The starting design is an antibody Fv directed at a DUF968 domain-containing protein.

Starting design: VH: EVQLVQSGAEVKKPGASVKVSCKASGYGSTLIPMHWVRQAPGQGLEWIGYIYPRAGETTYRRKFQGRVTMTADTSTSTVYMELSSLRSEDTAVYYCARDSLRRSGPGSFLYWGQGTLVTVSS VL: DVQVTQSPSSLSASVGDRVTITCRSSQSLLSRSGKNRLSWYLHKPGKAPQLLIYEASNRESGVPDRFSGSGSGTDFTLTISSLQPEDFATYYCQQYYGQTLTFGQGTKVEIK

Target: MSKTKEEKKHLERVASLGCIVCRNSGRYDIPAEVHHIRNGAGIGRRNSHFETIPLCPAHHRTGGVGIAFHAAPRTFESIYGTERELLKQVQEILSS

This is the structural model for those sequences.
Amino acid sequence: MSKTKEEKKHLERVASLGCIVCRNSGRYDIPAEVHHIRNGAGIGRRNSHFETIPLCPAHHRTGGVGIAFHAAPRTFESIYGTERELLKQVQEILSS
Amino acid sequence: EVQLVQSGAEVKKPGASVKVSCKASGYGSTLIPMHWVRQAPGQGLEWIGYIYPRAGETTYRRKFQGRVTMTADTSTSTVYMELSSLRSEDTAVYYCARDSLRRSGPGSFLYWGQGTLVTVSS
Amino acid sequence: DVQVTQSPSSLSASVGDRVTITCRSSQSLLSRSGKNRLSWYLHKPGKAPQLLIYEASNRESGVPDRFSGSGSGTDFTLTISSLQPEDFATYYCQQYYGQTLTFGQGTKVEIK
């Protein structure tokens, strides 16, 4: 139920990167919220905190169609990259 | 290994346009910006702007606004920089450059193309 | 726009000398995440620029340890502890704090 110490550290590291979409567009250090990657069936629930990407409020939820992930996920992915592409990028940044 | 390979040297007359290409290899070629930097003879490095290839979003230094256009062909992992209304002052080596995906501080240019000499002469 | 200014514009030094180059920014380059958004490059004629230092003080992989960067906020320094023959080149600082990027005017290091 509660997050482990490693999960809390990971989420903090993810958020500290700033919005990954803004970063990819050359806008660095934009404050970000943590977005959990959409999964299929619920296998691996403890791993969902390790499958996270940082998105600013606009790119996460408030920016409308063509900006925010939660407004139009497929449109977001066509413009900015898929959740899995962005997740791979975040994981590579954090593993360095 | 990430590599950036640019098109060959160009000789142009004043008033013409030039389009330089930069083909990227390696992971994440469409996810991160490609920057363009030039150096005129006897001058320092000058940042021109960048393109985010997947979305086609661009940011240009104000000095070049209206004369520069950057585009991308994501199917070939190639970006282009076109500079119009060329003047003799635009004679320079033009570089494409890009940061590492793995760096915590993006915007440092680890990878550079070999450079493309553009000569503008009457 | 954030401007960065290097000093000196040029210098002459002998092999083995300690060389210091400064870069001053018109505003703080220290990000909210505690990272200084400044890089140092080496550039030789006919070659692409080479990244030496990123985030003010982090040496890029493969760069000799005689190169070091220091400073924070607005004042930064590149130091070459013992100049080698291959180190004569032009050195640039570059800020990447804002949306636009700028290079310093360069410092040419010549061998006496």

Every structure and outcome here is computed, and nothing is measured. Numbering runs sequentially along each chain, without an antibody scheme.

Heavy-chain CDR1 and CDR2 cover target Asn24 to Gly26 and residues between Ile79 and Glu92, while CDR3 reaches target Arg23, Tyr28 and the last helix. Light-chain CDR1 meets target Asp29. Each mutant is compared with the parent, the best design so far.

## Mutant 1

Problem: Heavy-chain Leu101 rests on target Gln89, light-chain Arg32 grazes target Asp29 and Pro31, and light-chain Arg37 forms a salt bridge with that aspartate. Is predicted binding gained or reduced with Leu101 to Lys, Arg32 to Lys and Arg37 to Gly?

Solution: Reduced. No reliable pose emerges, so contacts cannot explain the loss, and no single change can be blamed.

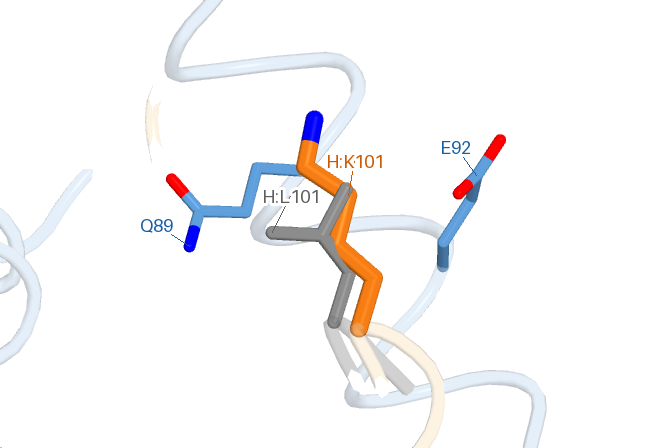
Heavy-chain Leu101 to Lys, overlaid on the parent's pose, with the old side chain gray, the new orange, and target Gln89 and Glu92 blue. Only one of the repeated predictions is pictured each time, with dashes for its possible hydrogen bonds; the text follows the consensus of the predictions, so the two can differ.

## Mutant 2

Problem: Heavy-chain Leu31 contacts target Asn24 and Glu85, heavy-chain Pro106 lies against target Arg23 and Tyr28, and light-chain Ser31 brushes target Asp29. Suppose we change Leu31 to His, Pro106 to Met and Ser31 to Lys. Is a poorer binder predicted?

Solution: Yes, a far poorer one. The antibody cannot be placed with confidence, leaving the cause unresolved.

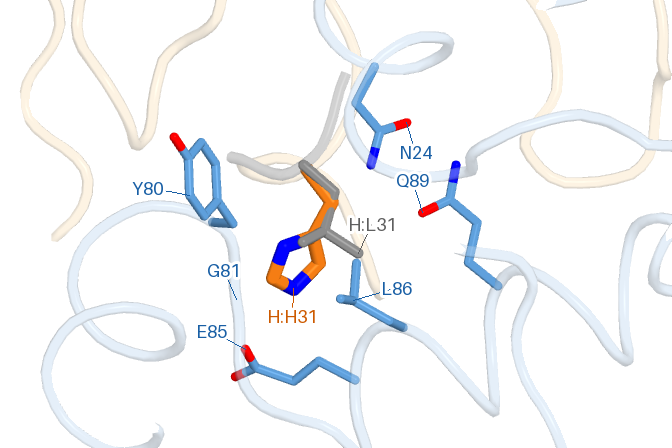
Heavy-chain Leu31 to His, near target Asn24, Glu85 and Gln89.

## Mutant 3

Problem: Heavy-chain Gly107, in CDR3, hardly reaches target Tyr28. Where does Gly107 to Pro land relative to the parent?

Solution: Far above it in the prediction, and it becomes the parent. Proline presses against Tyr28, and heavy-chain Asp99 gains a salt bridge with target Arg23. The proline ring probably both covers the aromatic surface and steadies the loop.

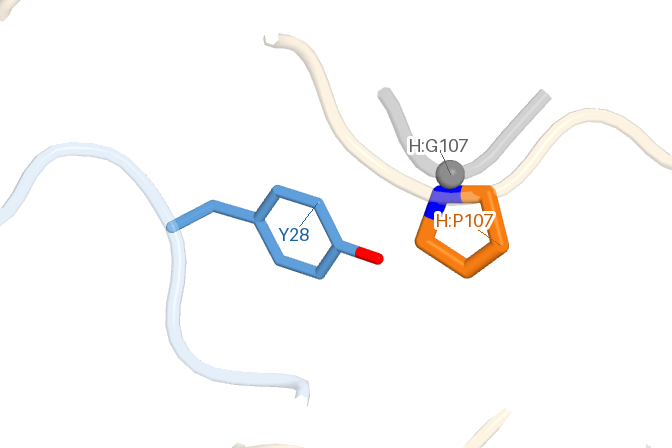
Heavy-chain Gly107 to Pro, with target Tyr28.

## Mutant 4

Problem: Neighboring heavy-chain Pro106 also leans on target Tyr28. Is modelled binding gained or reduced with Pro106 to Gly?

Solution: Gained, and the change is kept. Glycine only skims Tyr28 and the new salt bridge disappears, but heavy-chain Leu31 settles against target Leu86 and Gln89. Removing one of two consecutive prolines may let the antibody seat better.

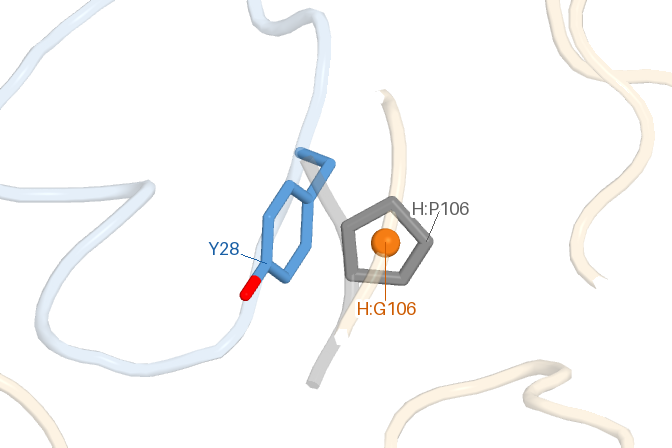
Heavy-chain Pro106 to Gly, with target Tyr28.

## Mutant 5

Problem: The backbone of heavy-chain Ser104 hydrogen-bonds to target Arg23. Suppose we change Ser104 to Asp. Is a poorer binder expected?

Solution: Yes, much poorer. Despite its opposite charge, aspartate scarcely meets Arg23, and the bond is lost, as are bonds to target Ser78 and Glu92. It may distort CDR3 and shift the wider interface.

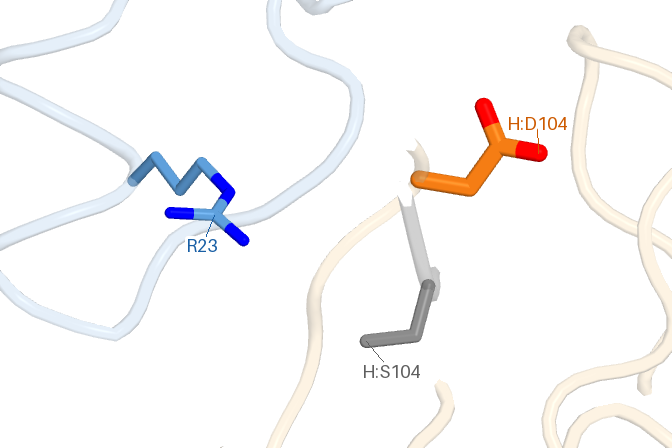
Heavy-chain Ser104 to Asp, with target Arg23.

## Mutant 6

Problem: Heavy-chain Tyr27, in CDR1, lies against target Glu92 and hydrogen-bonds to it. Where does the prediction put Tyr27 to Asp relative to the parent?

Solution: Below it. Aspartate gives up those contacts and brings a negative charge close to the glutamate, which probably repels it.

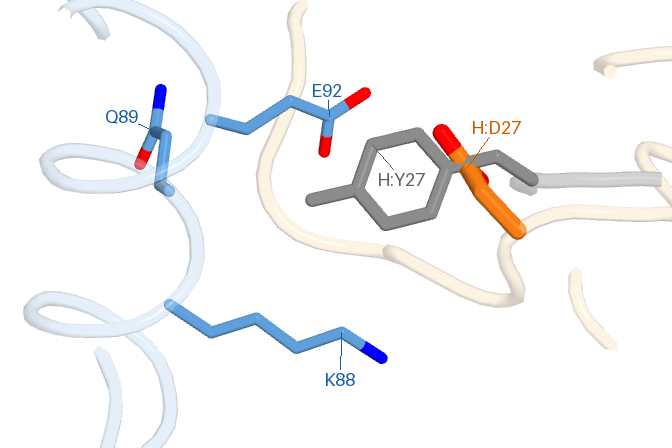
Heavy-chain Tyr27 to Asp, with target Lys88, Gln89 and Glu92.

## Mutant 7

Problem: Heavy-chain Tyr27 and Glu57 hydrogen-bond to target Glu92 and Ser25, respectively, and heavy-chain Leu101 now contacts target Glu92, Ile93 and Ser96. Is predicted binding gained or reduced with Tyr27 to Asp, Glu57 to Ile and Leu101 to Gln?

Solution: Gained, and all three carry forward. Gln101 hydrogen-bonds to target Gln89 and rests on Ile93, Ile57 grazes target Ser25 and Tyr80, and Asp27 again faces target Glu92. Since Asp27 alone hurts, the benefit presumably comes from one or both of the others.

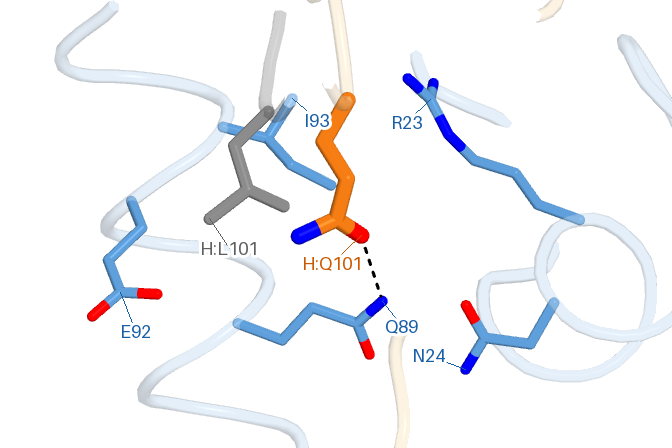
Heavy-chain Leu101 to Gln, near target Gln89, Glu92 and Ile93.

## Mutant 8

Problem: Heavy-chain Gln101 bonds to target Gln89, while heavy-chain Gly106 skims target Tyr28 and Pro107 presses on it. Suppose we revert Gln101 to Leu, Gly106 to Pro and Pro107 to Gly. Is the modelled binder poorer?

Solution: Yes, by far. Leu101 trades the bond for contact with target Glu92, and Pro106 meets target Arg23 and Tyr28, which Gly107 hardly reaches. Proline at 106 seems no substitute for proline at 107, though the three effects cannot be separated.

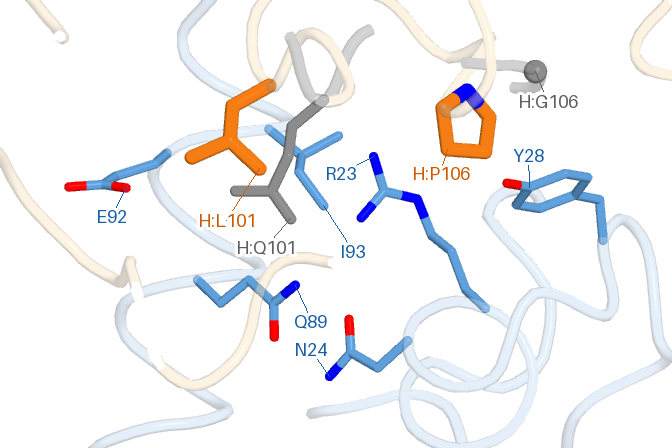
Heavy-chain Gln101 to Leu and Gly106 to Pro, near target Arg23, Tyr28, Gln89 and Glu92.

## Mutant 9

Problem: Heavy-chain Arg103 touches target Leu94, sits near the like-charged target Arg13, and bonds through its backbone to target Arg23. Where is Arg103 to Asn predicted to land?

Solution: On par with the parent, which stays. Asparagine makes only glancing contacts, but heavy-chain Ser104 takes over the backbone bond. Relief from repulsion may offset the lost packing.

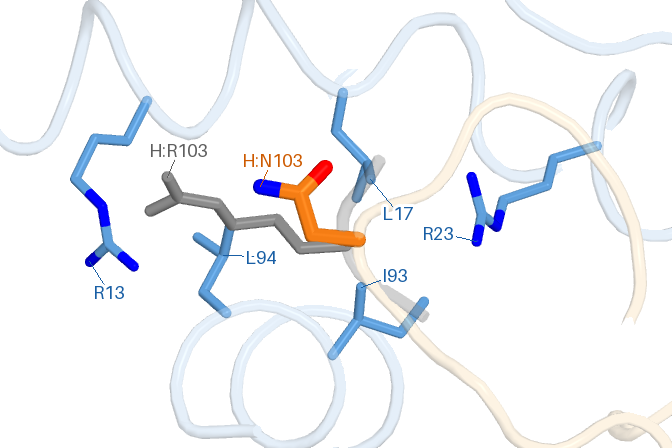
Heavy-chain Arg103 to Asn, near target Arg13, Arg23 and Leu94.

## Mutant 10

Problem: Light-chain Ser31 just brushes target Asp29. Is computed binding gained or reduced with Ser31 to Gly?

Solution: Neither; it is essentially unchanged, and serine stays. Glycine's contact is equally faint, suggesting that the hydroxyl contributes little.

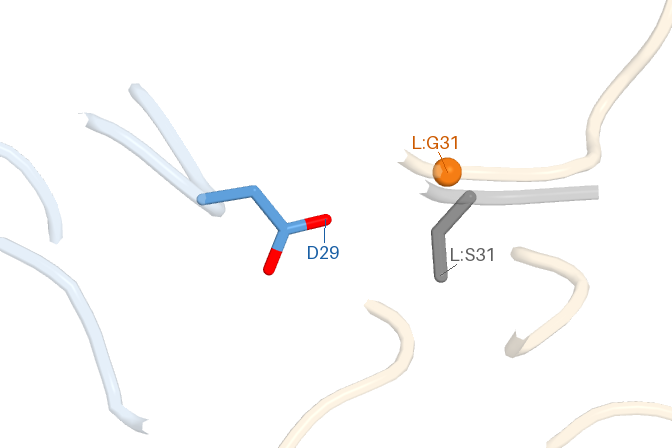
Light-chain Ser31 to Gly, with target Asp29.

## Mutant 11

Problem: Heavy-chain Gly106 skims target Tyr28. Suppose we change Gly106 to Tyr. Is a poorer binder predicted?

Solution: No, one about as good, and the parent stays. Tyrosine also just skims Tyr28, and the light chain loses two bonds to target Asp29. The earlier gain at 106 therefore probably reflects removing proline more than adding glycine.

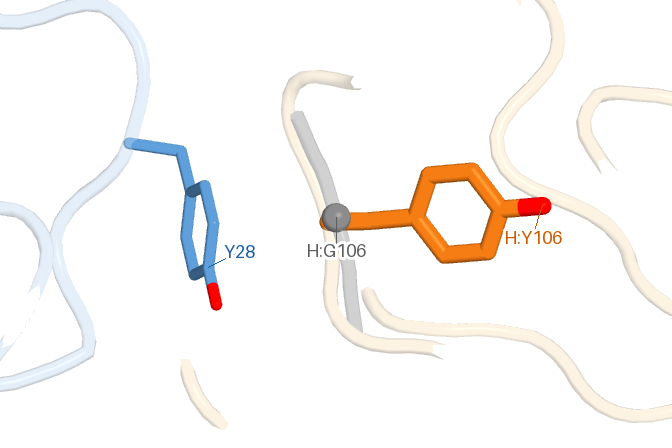
Heavy-chain Gly106 to Tyr, with target Tyr28.

## Mutant 12

Problem: Heavy-chain Arg103 still lies against target Leu94, near Arg13. Where does Arg103 to Tyr land relative to the parent?

Solution: Level with it in the prediction, so arginine stays. Tyrosine nestles among target Arg13, Leu17, Ile93 and Leu94, hydrogen-bonding to Ser16 and the Arg13 backbone. The contacts do not explain why this brings no gain.

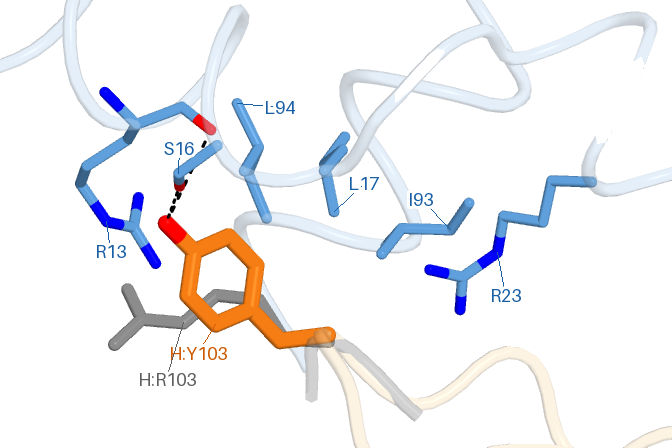
Heavy-chain Arg103 to Tyr, near target Arg13, Ser16, Leu17, Ile93 and Leu94.

## Mutant 13

Problem: Heavy-chain Gln101 hydrogen-bonds to target Gln89 and rests on Ile93. Is predicted binding gained or reduced with Gln101 to Glu?

Solution: Greatly reduced. Glutamate loses both contacts and sits near target Glu92. Its shape is almost that of glutamine, so repulsion and the missing amide donor are the likely causes.

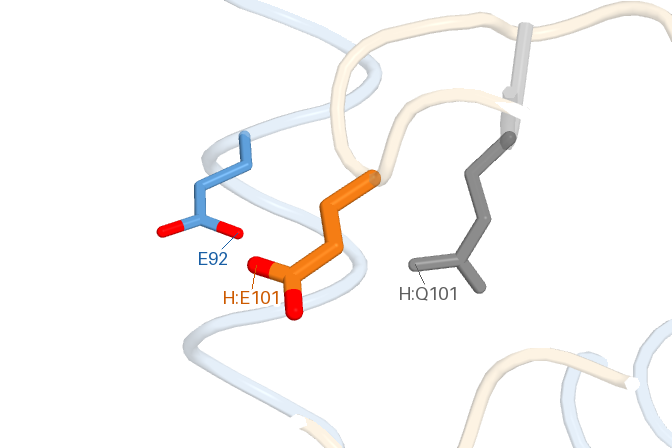
Heavy-chain Gln101 to Glu, with target Glu92 and the parent overlaid on the mutant's pose.

## Mutant 14

Problem: Heavy-chain Arg54, in CDR2, touches target Tyr80 and Gly81, bonds to the Glu77 backbone and forms a salt bridge with Glu85. Suppose we change Arg54 to Tyr. Is a poorer binder expected?

Solution: Yes, a poorer one. Tyrosine keeps the backbone bond and lies along target Ser78 to Gly81, but that apparently cannot replace the salt bridge.

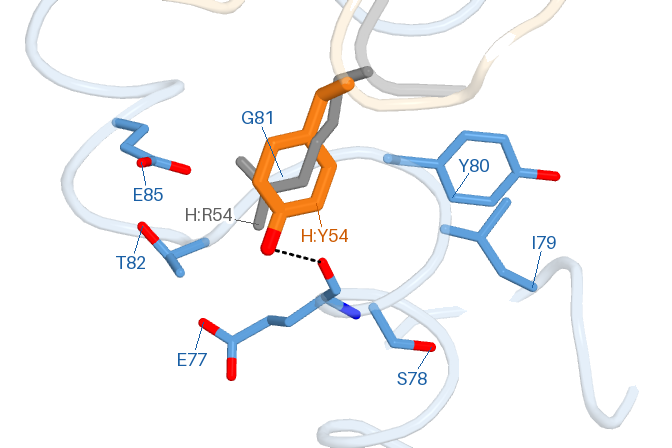
Heavy-chain Arg54 to Tyr, with target Glu77 through Thr82 and Glu85.

## Mutant 15

Problem: Light-chain Arg37 leans on target Tyr28 and forms a salt bridge with Asp29. Where does the prediction place Arg37 to Phe?

Solution: On par, and the parent stays. Phenylalanine keeps the Tyr28 contact without the salt bridge, suggesting that this charge pair is dispensable.

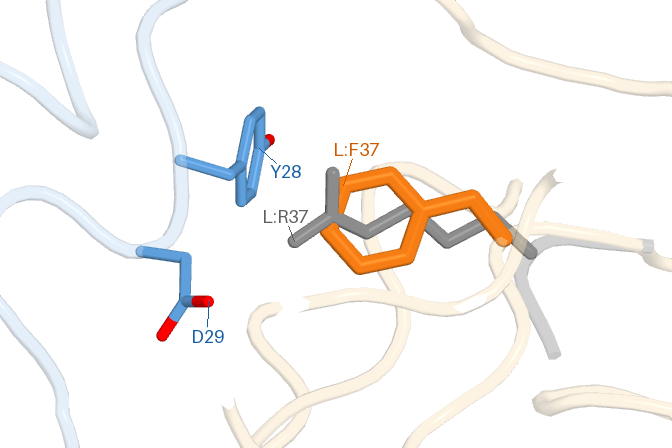
Light-chain Arg37 to Phe, with target Tyr28 and Asp29.

## What the target wants

The best design is mutant 7, predicted to bind far better than the start, in a confidently modelled pose. It carries heavy-chain Tyr27 to Asp, Glu57 to Ile, Leu101 to Gln, Pro106 to Gly and Gly107 to Pro.

Final design: VH: EVQLVQSGAEVKKPGASVKVSCKASGDGSTLIPMHWVRQAPGQGLEWIGYIYPRAGITTYRRKFQGRVTMTADTSTSTVYMELSSLRSEDTAVYYCARDSQRRSGGPSFLYWGQGTLVTVSS VL: DVQVTQSPSSLSASVGDRVTITCRSSQSLLSRSGKNRLSWYLHKPGKAPQLLIYEASNRESGVPDRFSGSGSGTDFTLTISSLQPEDFATYYCQQYYGQTLTFGQGTKVEIK

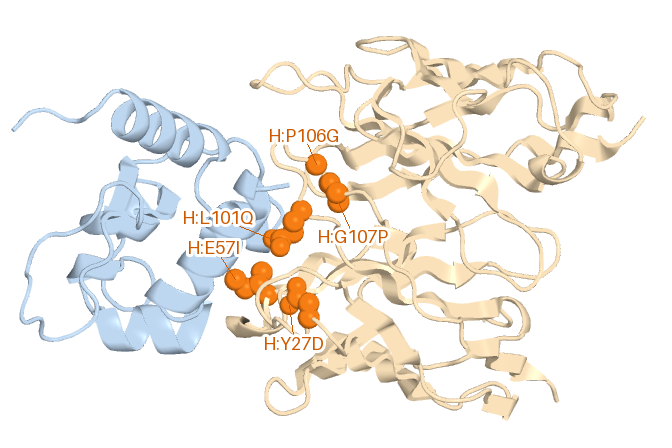
The final complex, with the target pale blue, the antibody pale orange and the changed side chains as orange spheres.

In the heavy chain, the predictions favor proline at 107 against target Tyr28, preceded by glycine or tyrosine rather than another proline. They favor neutral glutamine over glutamate at 101, beside target Gln89 and Ile93, and arginine at 54, paired with target Glu85. Heavy-chain Tyr50 and Tyr52 cover target Asn24 to Gly26, though neither is tested.

Heavy-chain 103 accepts asparagine or tyrosine, light-chain 31 accepts glycine, and light-chain 37 accepts phenylalanine, all without predicted gain. The predictions disfavor acidic side chains at heavy-chain 104 and, near target Glu92, at heavy-chain 101 and 27, even though Asp27 survives alongside other changes.